# Reading a minibinder's interface with N-acetylmuramoyl-L-alanine amidase

The starting design is a 79-residue minibinder with three helices, two of which rest against a loop-rich patch of the target, N-acetylmuramoyl-L-alanine amidase. The target sequence may represent one domain of the enzyme.

Target sequence: MRKIEKIIIHCSATPPQSDIGVREIDMWHKERGWKGCGYHYVIKRDGEIQKGRGVEEIGAHTKGFNAKSIGICLVGGVDKNGKARDTKTQKQEASLRALLGELTEEFKGAEVLGHRDLDPNKECPSFDVRRWLNV

Starting design: LLDAIENDAIDELHDLFEAGLGERELRRRVARAVRKYIREKRRAARTRRERRRYRRFRRHLRAIARRLMREFLAKLAAQ

Here is the predicted structure of the unmutated complex.
């Protein structure tokens, strides 16, 4: 039973035509030396929510914050030229809001934020999560 | 808890190799990071199972560092 203090939103930093999912991320993360996909959830561009690591497993997504957090990856986050861009589809946005509703009910008091809110050198997830939550 | 040390160590190694450092500084910082995480993992390992996992982690982290260094040097040679 892990105490969850944060729900951290990431992106895959892939352009719109690259609709990857948990299988590809698992392969990439194994290549980096992790056991597999470091996120707990992956939201594909069509809005499909895929499970990564089980929520009781410590993730590999945010250095210093993995022990007490849930990681959610939105597939996308750059434009066709590789520039950071909010590329969320309508289906991804709906899925993210629904998933966050479930997770914040399950993990009461958990703060929802983006990777860039914890690492000033990062653009990930390519949008302001805190502002987005207030609209 | 022990999984968090492993995950952070691997993340830091990749951050160092992606930071645009020169070879001498990179070698220095990688060695320091590897020693830091090995010490942290050793200190956290209390049971026989955890000490076996510590030894596997130590080997794994060193192997990742060596592989990333080889890749870095190959990229420099190709410039």
């Amino acid at each position: 039973m892990r105490k969850i203090e944060k729900i951290i939103i990431h992106c895959s930093a892939t352009p719109p035509q690259s609709d990857i999912g948990v299988r590809e991320i698992d392969m990439w993360h194994k290549e980096r030396g992790w056991k597999g996909c470091g996120y707990h959830y992956v939201i594909k561009r069509d809005g499909e929510i895929q499970k990564g690591r089980g929520v009781e497993e410590i993730g590999a997504h945010t250095k210093g914050f993995n022990a007490k957090s849930i990681g959610i990856c939105l597939v996308g986050g750059v434009d066709k030229n590789g520039k950071a861009r909010d590329t969320k589809t309508q289906k991804q946005e709906a899925s993210l809001r629904a998933l966050l509703g479930e997770l914040t009910e399950e993990f009461k008091g958990a703060e929802v934020l983006g990777h860039r809110d914890l690492d000033p050198n990062k653009e990930c997830p390519s949008f302001d999560v805190r502002r987005w939550l207030n609209v | 808890l022990l999984d968090a040390i492993e995950n952070d160590a691997i993340d830091e190694l990749h951050d160092l190799f992606e930071a645009g450092l020169g070879e001498r500084e990179l070698r220095r910082r990688v060695a320091r990071a590897v020693r830091k995480y090995i010490r942290e993992k050793r200190r956290a390992a209390r049971t026989r199972r955890e000490r076996r996992r510590y030894r596997r982690f130590r080997r794994h982290l060193r192997a990742i560092a060596r592989r990333l260094m080889r890749e870095f040097l190959a990229k420099l040679a190709a410039q």

All structures and outcomes here are computed predictions, and none has been checked by experiment.

Helix 1 supplies most of the interface. Binder N7 hydrogen bonds with target W34 and the backbone of G59, while binder D8 hydrogen bonds with target N66 and the backbone of G64. Binder D3 leans on target I58, and binder I10 and D11 lie against target W34. Farther along, binder H14 and E18 engage target R32, and binder D15 forms a salt bridge with target K63.

From helix 3, binder H60 and R67 hydrogen bond to the target backbone at G33 and E31, respectively. Binder R53 sits near another positive residue, target K35.

Each mutant is built from, and compared with, the best design so far, called the template. Changes always refer to binder positions.

## 1. D11M

D11M, in helix 1, is predicted to be advantageous. The aspartate lies against target W34 and K63 and hydrogen bonds to the K63 backbone. Methionine gives up that bond but keeps both neighbours and also reaches target A60, H61 and T62. A flexible, nonpolar chain probably fills the space beside the tryptophan better, without the cost of partly burying a charge. This mutant becomes the template.

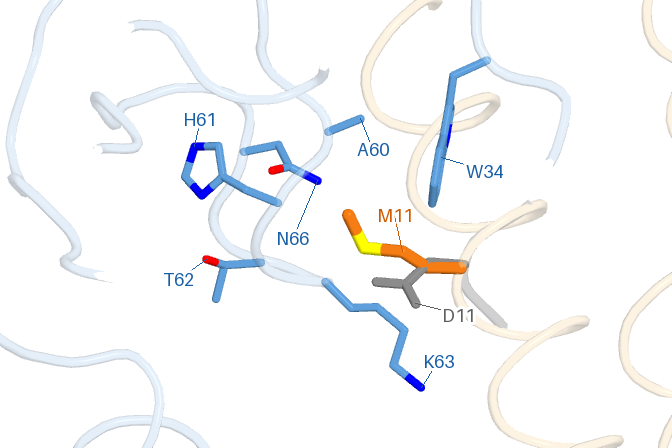
D11M, with the old side chain in gray, the new one in orange, and target residues including W34, H61 and K63 in blue. In every panel, a dashed line is a polar contact in that particular model; the text goes by what most predictions agree on, which may be fewer bonds.

## 2. H14D/I64Y/R67Q

By the score, H14D/I64Y/R67Q is far inferior. In the template, binder H14 and R67 hydrogen bond to the target backbone at R32 and E31, and binder I64 grazes target R32 and G33. The mutant cannot be placed reliably, so its contacts are unknown. Shorter side chains may miss those bonds, or tyrosine may crowd the site. The template stays.

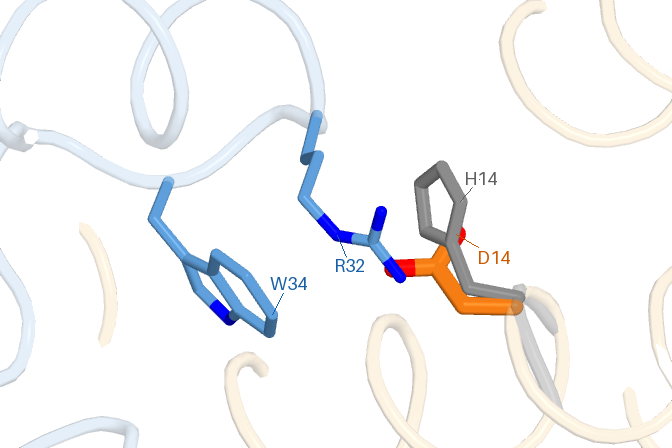
H14D beside target R32 and W34, with the mutant laid onto the template's pose.

## 3. A4K

The single change A4K is predicted to be severely damaging. Binder A4, near the start of helix 1, sets its methyl group against target I58. With lysine there, no dependable binding arrangement emerges. A long, charged side chain plausibly fits poorly where a small one meets a hydrophobic surface. Alanine is retained.

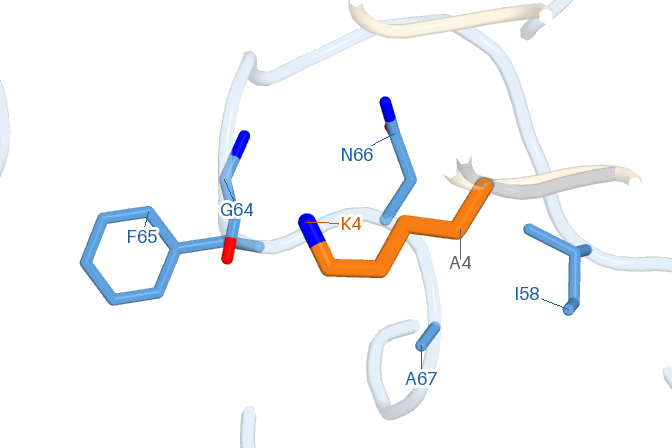
A4K superimposed on the template's pose, near target I58, F65 and A67.

## 4. D8Y/H14Q/R67K

D8Y/H14Q/R67K scores far below the template and is dropped. All three original residues make hydrogen bonds, to target G64 and N66, R32, and E31, respectively, and the mutant's position on the target is unresolved. Tyrosine may be too bulky for the loop that receives binder D8, but the effects of the three changes cannot be separated here.

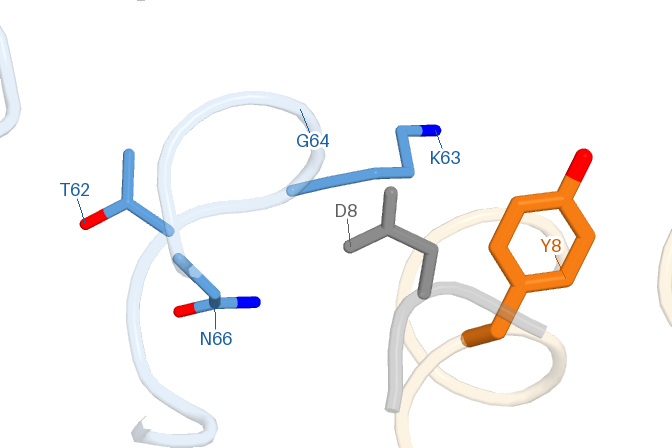
D8Y laid onto the template's pose, with target T62, K63, G64 and N66.

## 5. R67L

R67L, in helix 3, is predicted to do heavy damage. Arginine donates a hydrogen bond to the backbone of target E31, which a leucine side chain cannot do, and the modelled complex becomes unreliable. Since this change stands alone, it suggests that the position needs a long hydrogen-bond donor, a positive charge, or both. The template is unchanged.

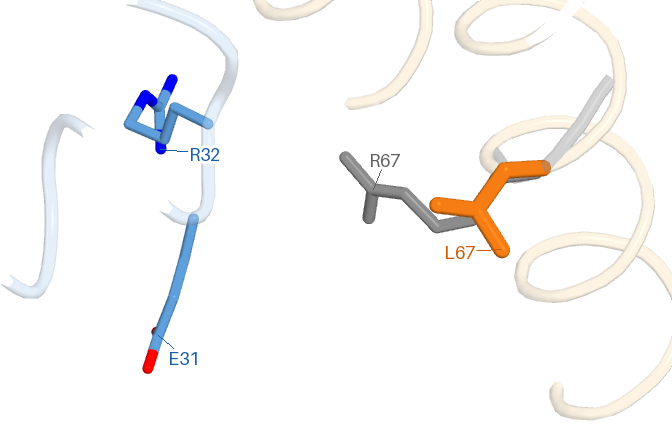
R67L near target E31 and R32, overlaid on the template's pose.

## 6. L1M/H14N/E71R

The combination L1M/H14N/E71R is greatly inferior by the score and is set aside. Binder L1 only brushes target I58, and binder E71 has no regular partner, whereas binder H14 lies against target R32 and bonds to its backbone. The new contacts cannot be read with confidence. Loss of the histidine is a reasonable suspect, though the other changes may contribute.

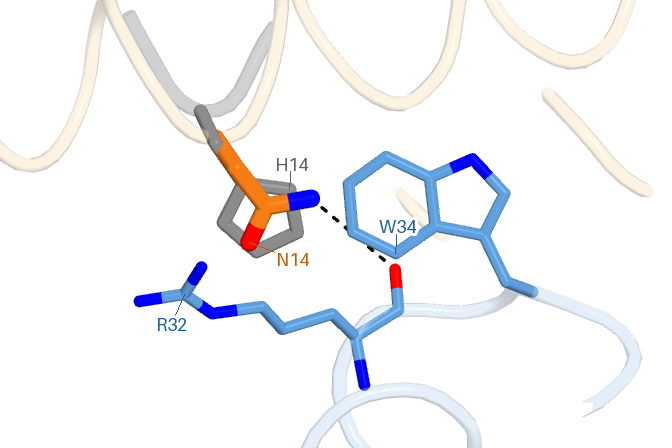
H14N with target R32 and W34.

## 7. I64S

For I64S, the prediction is strongly damaging, so isoleucine stays. Binder I64 makes only glancing contact with target R32 and G33, yet the serine mutant has no well-defined placement. So little contact does not explain so large a loss. Isoleucine may help hold helix 3 in position, a job less suited to small, polar serine.

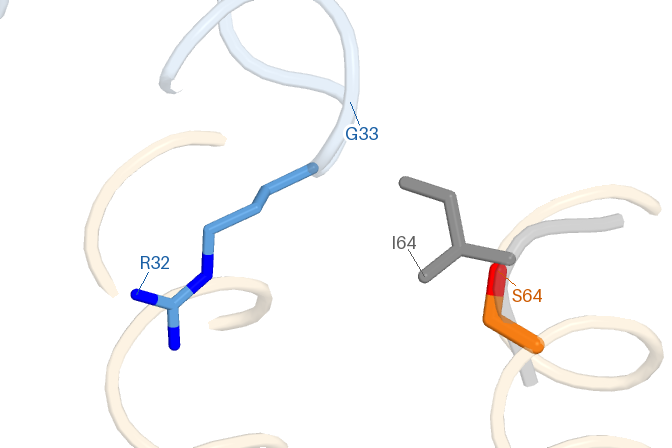
I64S next to target R32 and G33.

## 8. D8E/I10M/F72Y

D8E/I10M/F72Y comes out far inferior by the score. Glutamate lengthens the side chain that bonds to target G64 and N66, and methionine replaces a branched residue resting on target G33 and W34. Binder F72 has no lasting contact with the target. The mutant's geometry is too uncertain to show which change matters, and none is kept.

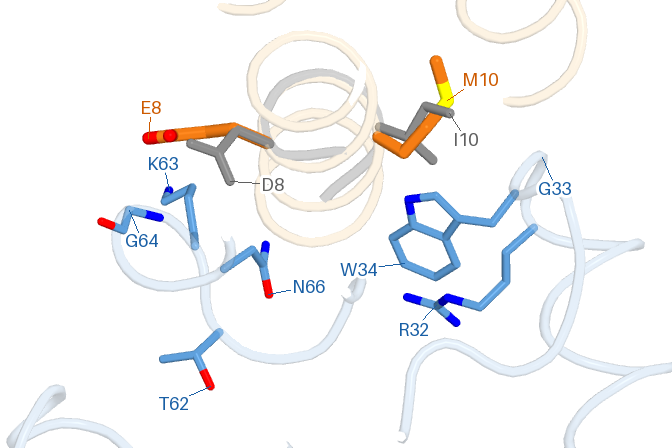
D8E and I10M placed on the template's pose, with target residues including G33, W34, G64 and N66.

## 9. E18W

E18W is predicted to be damaging. Binder E18 forms a salt bridge with target R32, while the tryptophan finds no steady partner. An aromatic ring can stack against arginine, but that is not seen here, so the mutant appears to lose a charge pair and gain nothing. The template keeps glutamate.

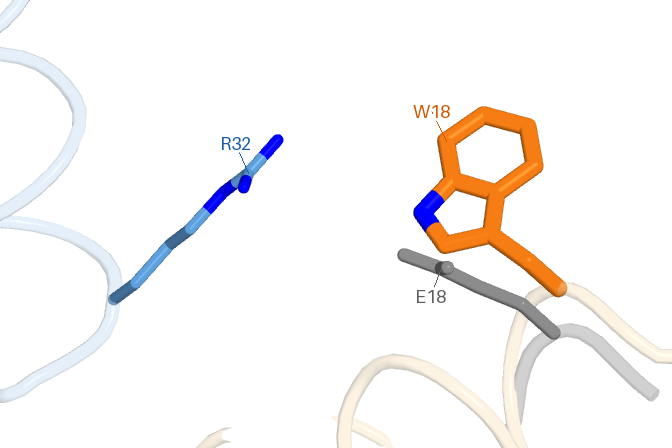
E18W alongside target R32.

## 10. D8Q/E12D

The pair D8Q/E12D is much inferior to the template by the score and is discarded. Glutamine removes the charge from the side chain bonded to target G64 and N66, and aspartate shortens one that only just reaches target K63. No trustworthy arrangement is found for the mutant. The old contacts point toward position 8, without isolating it.

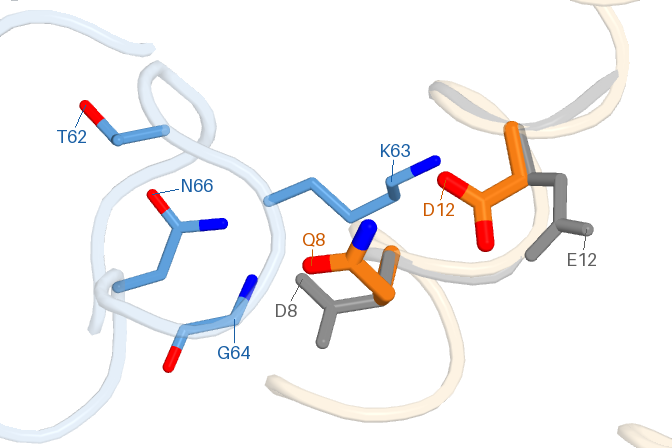
D8Q and E12D overlaid on the template's pose, beside target K63, G64 and N66.

## 11. D3L/D8L/D15E

Together, D3L/D8L/D15E are predicted to be highly damaging. In the template, binder D3 touches target I58, binder D8 bonds to target G64 and N66, and binder D15 pairs with target K63 and K122. How the mutant sits is unclear. Leucine cannot reproduce the side-chain hydrogen bonds at position 8, which may account for part of the loss. All three aspartates stay.

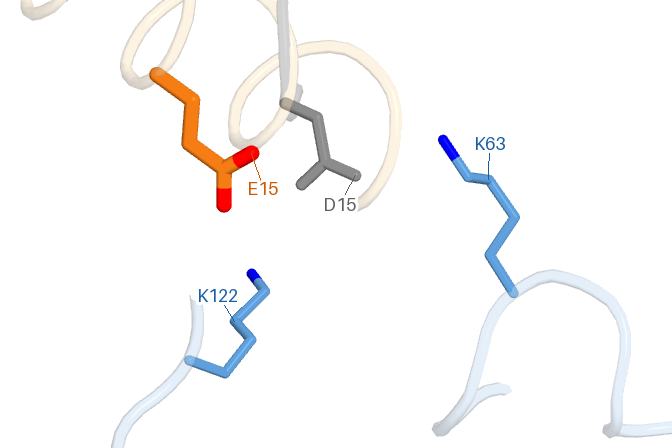
D15E with target K63 and K122, shown on the template's pose.

## 12. D8N

By the score, D8N alone is far inferior. Asparagine is nearly the same size as aspartate, but it is neutral and replaces an acceptor oxygen with a donor group. Even this leaves the binder without a convincing placement. The target loop around K63, G64 and N66 therefore seems to favor a carboxylate, and the change is rejected.

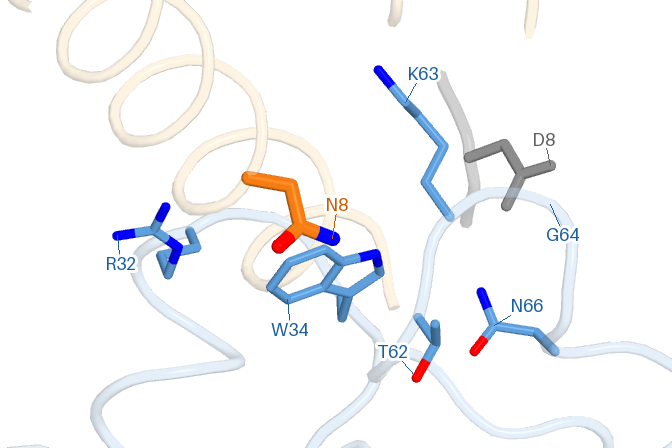
D8N laid onto the template's pose, among target residues including K63, G64 and N66.

## 13. D8E

D8E on its own is predicted to be damaging, and aspartate remains. Glutamate preserves the contact with target K63 and the bonds to target G64 and N66, while binder N7 gains a bond to the backbone of target I58. These contacts do not explain the decline, though fitting a longer chain may introduce strain.

The loss is milder than with D8N, suggesting that charge matters more than exact length. It is also milder than in mutant 8, which implicates I10M, F72Y or both in that larger drop.

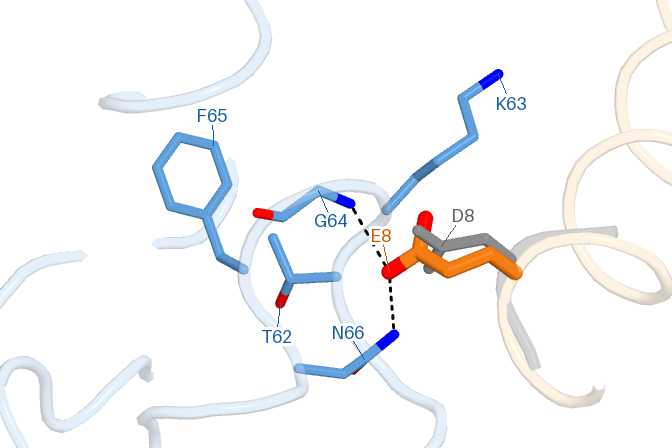
D8E against the target loop from T62 to N66.

## 14. I38L/R67K/E71R

I38L/R67K/E71R is superior by the score. Binder K67 keeps the hydrogen bond to the backbone of target E31 and adds a salt bridge to its side chain. Binder R71 also pairs with target E31, where the former glutamate had no steady contact. Position 38, in helix 2, stays out of the interface. Elsewhere, binder A4 gains contact with target A67, binder E12 pairs with target K63, and binder I10 loses touch with target G33.

Better charge matching around target E31 is the likely reason, although no single change can be credited. Notice that R67K also appears in mutant 4: a poor combination need not condemn all its members. All three changes enter the template.

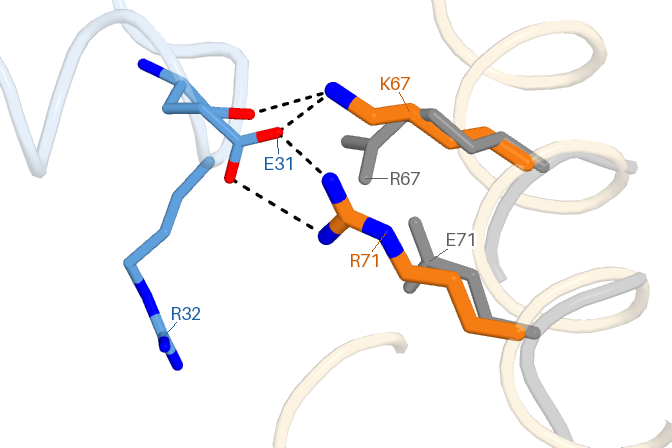
R67K and E71R with target E31 and R32.

## 15. I10W/M11V

The prediction for I10W/M11V is severely damaging. Binder I10 and M11 both rest on target W34, with the methionine extending along target A60 to K63. The mutant has no reliable fit. Valine may be too short to span that surface and is less favorable in a helix, while tryptophan may crowd its neighbours. Neither is adopted.

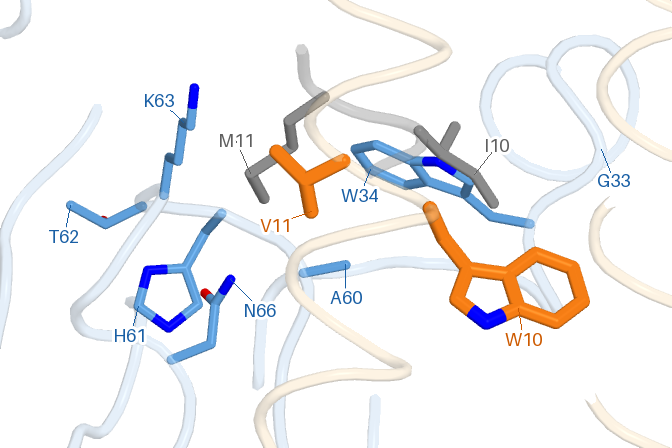
I10W and M11V near target G33, W34 and A60 to K63.

## 16. E40Q/K75R

E40Q/K75R is predicted to be tolerated, scoring about level with the template. Neither position 40 in helix 2 nor position 75 in helix 3 holds a contact with the target, before or after, which fits a neutral result. With no clear gain, the template stands.

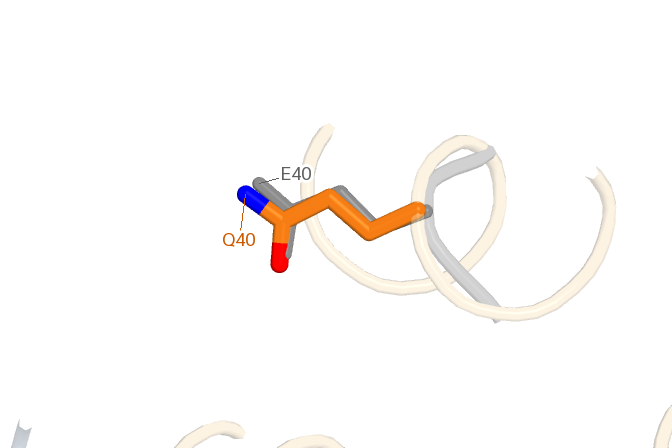
E40Q, with no target residue near enough to be drawn.

## 17. K41F/R53E

K41F/R53E is superior by the score and becomes the template. Neither position 41 in helix 2 nor position 53 in helix 3 touches the target consistently in either version, so direct contacts offer no explanation. Binder R53 lies near target K35 in the starting design, and reversing its charge might improve longer-range electrostatics. An effect of phenylalanine on the binder's own fold is also possible.

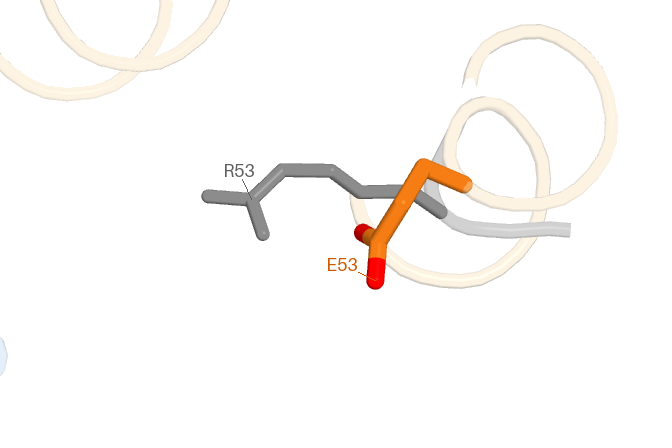
Binder change R53E, with no target residue within drawing distance.

## The final design and the target's preferences

The best design overall is mutant 17, which carries D11M/I38L/K41F/R53E/R67K/E71R. It is far superior to the start by the score, and its interface is predicted with confidence.

Final design: LLDAIENDAIMELHDLFEAGLGERELRRRVARAVRKYLREFRRAARTRRERREYRRFRRHLRAIARKLMRRFLAKLAAQ

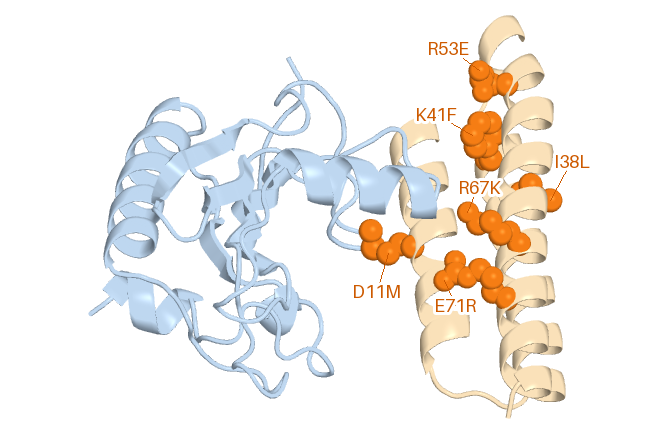
The final complex, with the target in pale blue, the binder in pale orange, and side chains that differ from the start as orange spheres.

The predictions favor a first helix that combines nonpolar packing with precise polar contacts. The clearest preferences are for methionine at binder position 11, lying between target W34 and the A60 to K63 loop, and aspartate at position 8, bonding to target G64 and N66. Small alanine suits position 4 beside target I58, and glutamate suits position 18 opposite target R32. Binder N7, I10, H14 and H60 also line the interface, and binder E12 and D15 pair with target K63, although none of these is tested alone.

On helix 3, the predictions favor hydrophobic isoleucine at position 64 and long, positive side chains at positions 67 and 71 facing target E31, with the caution that this pair arrives in a combined mutant.

They disfavor neutralizing or lengthening binder D8, and placing lysine at position 4, tryptophan at 18, serine at 64 or leucine at 67. Every combination that replaces binder I10 or H14 also scores much worse, so both are sensible to preserve.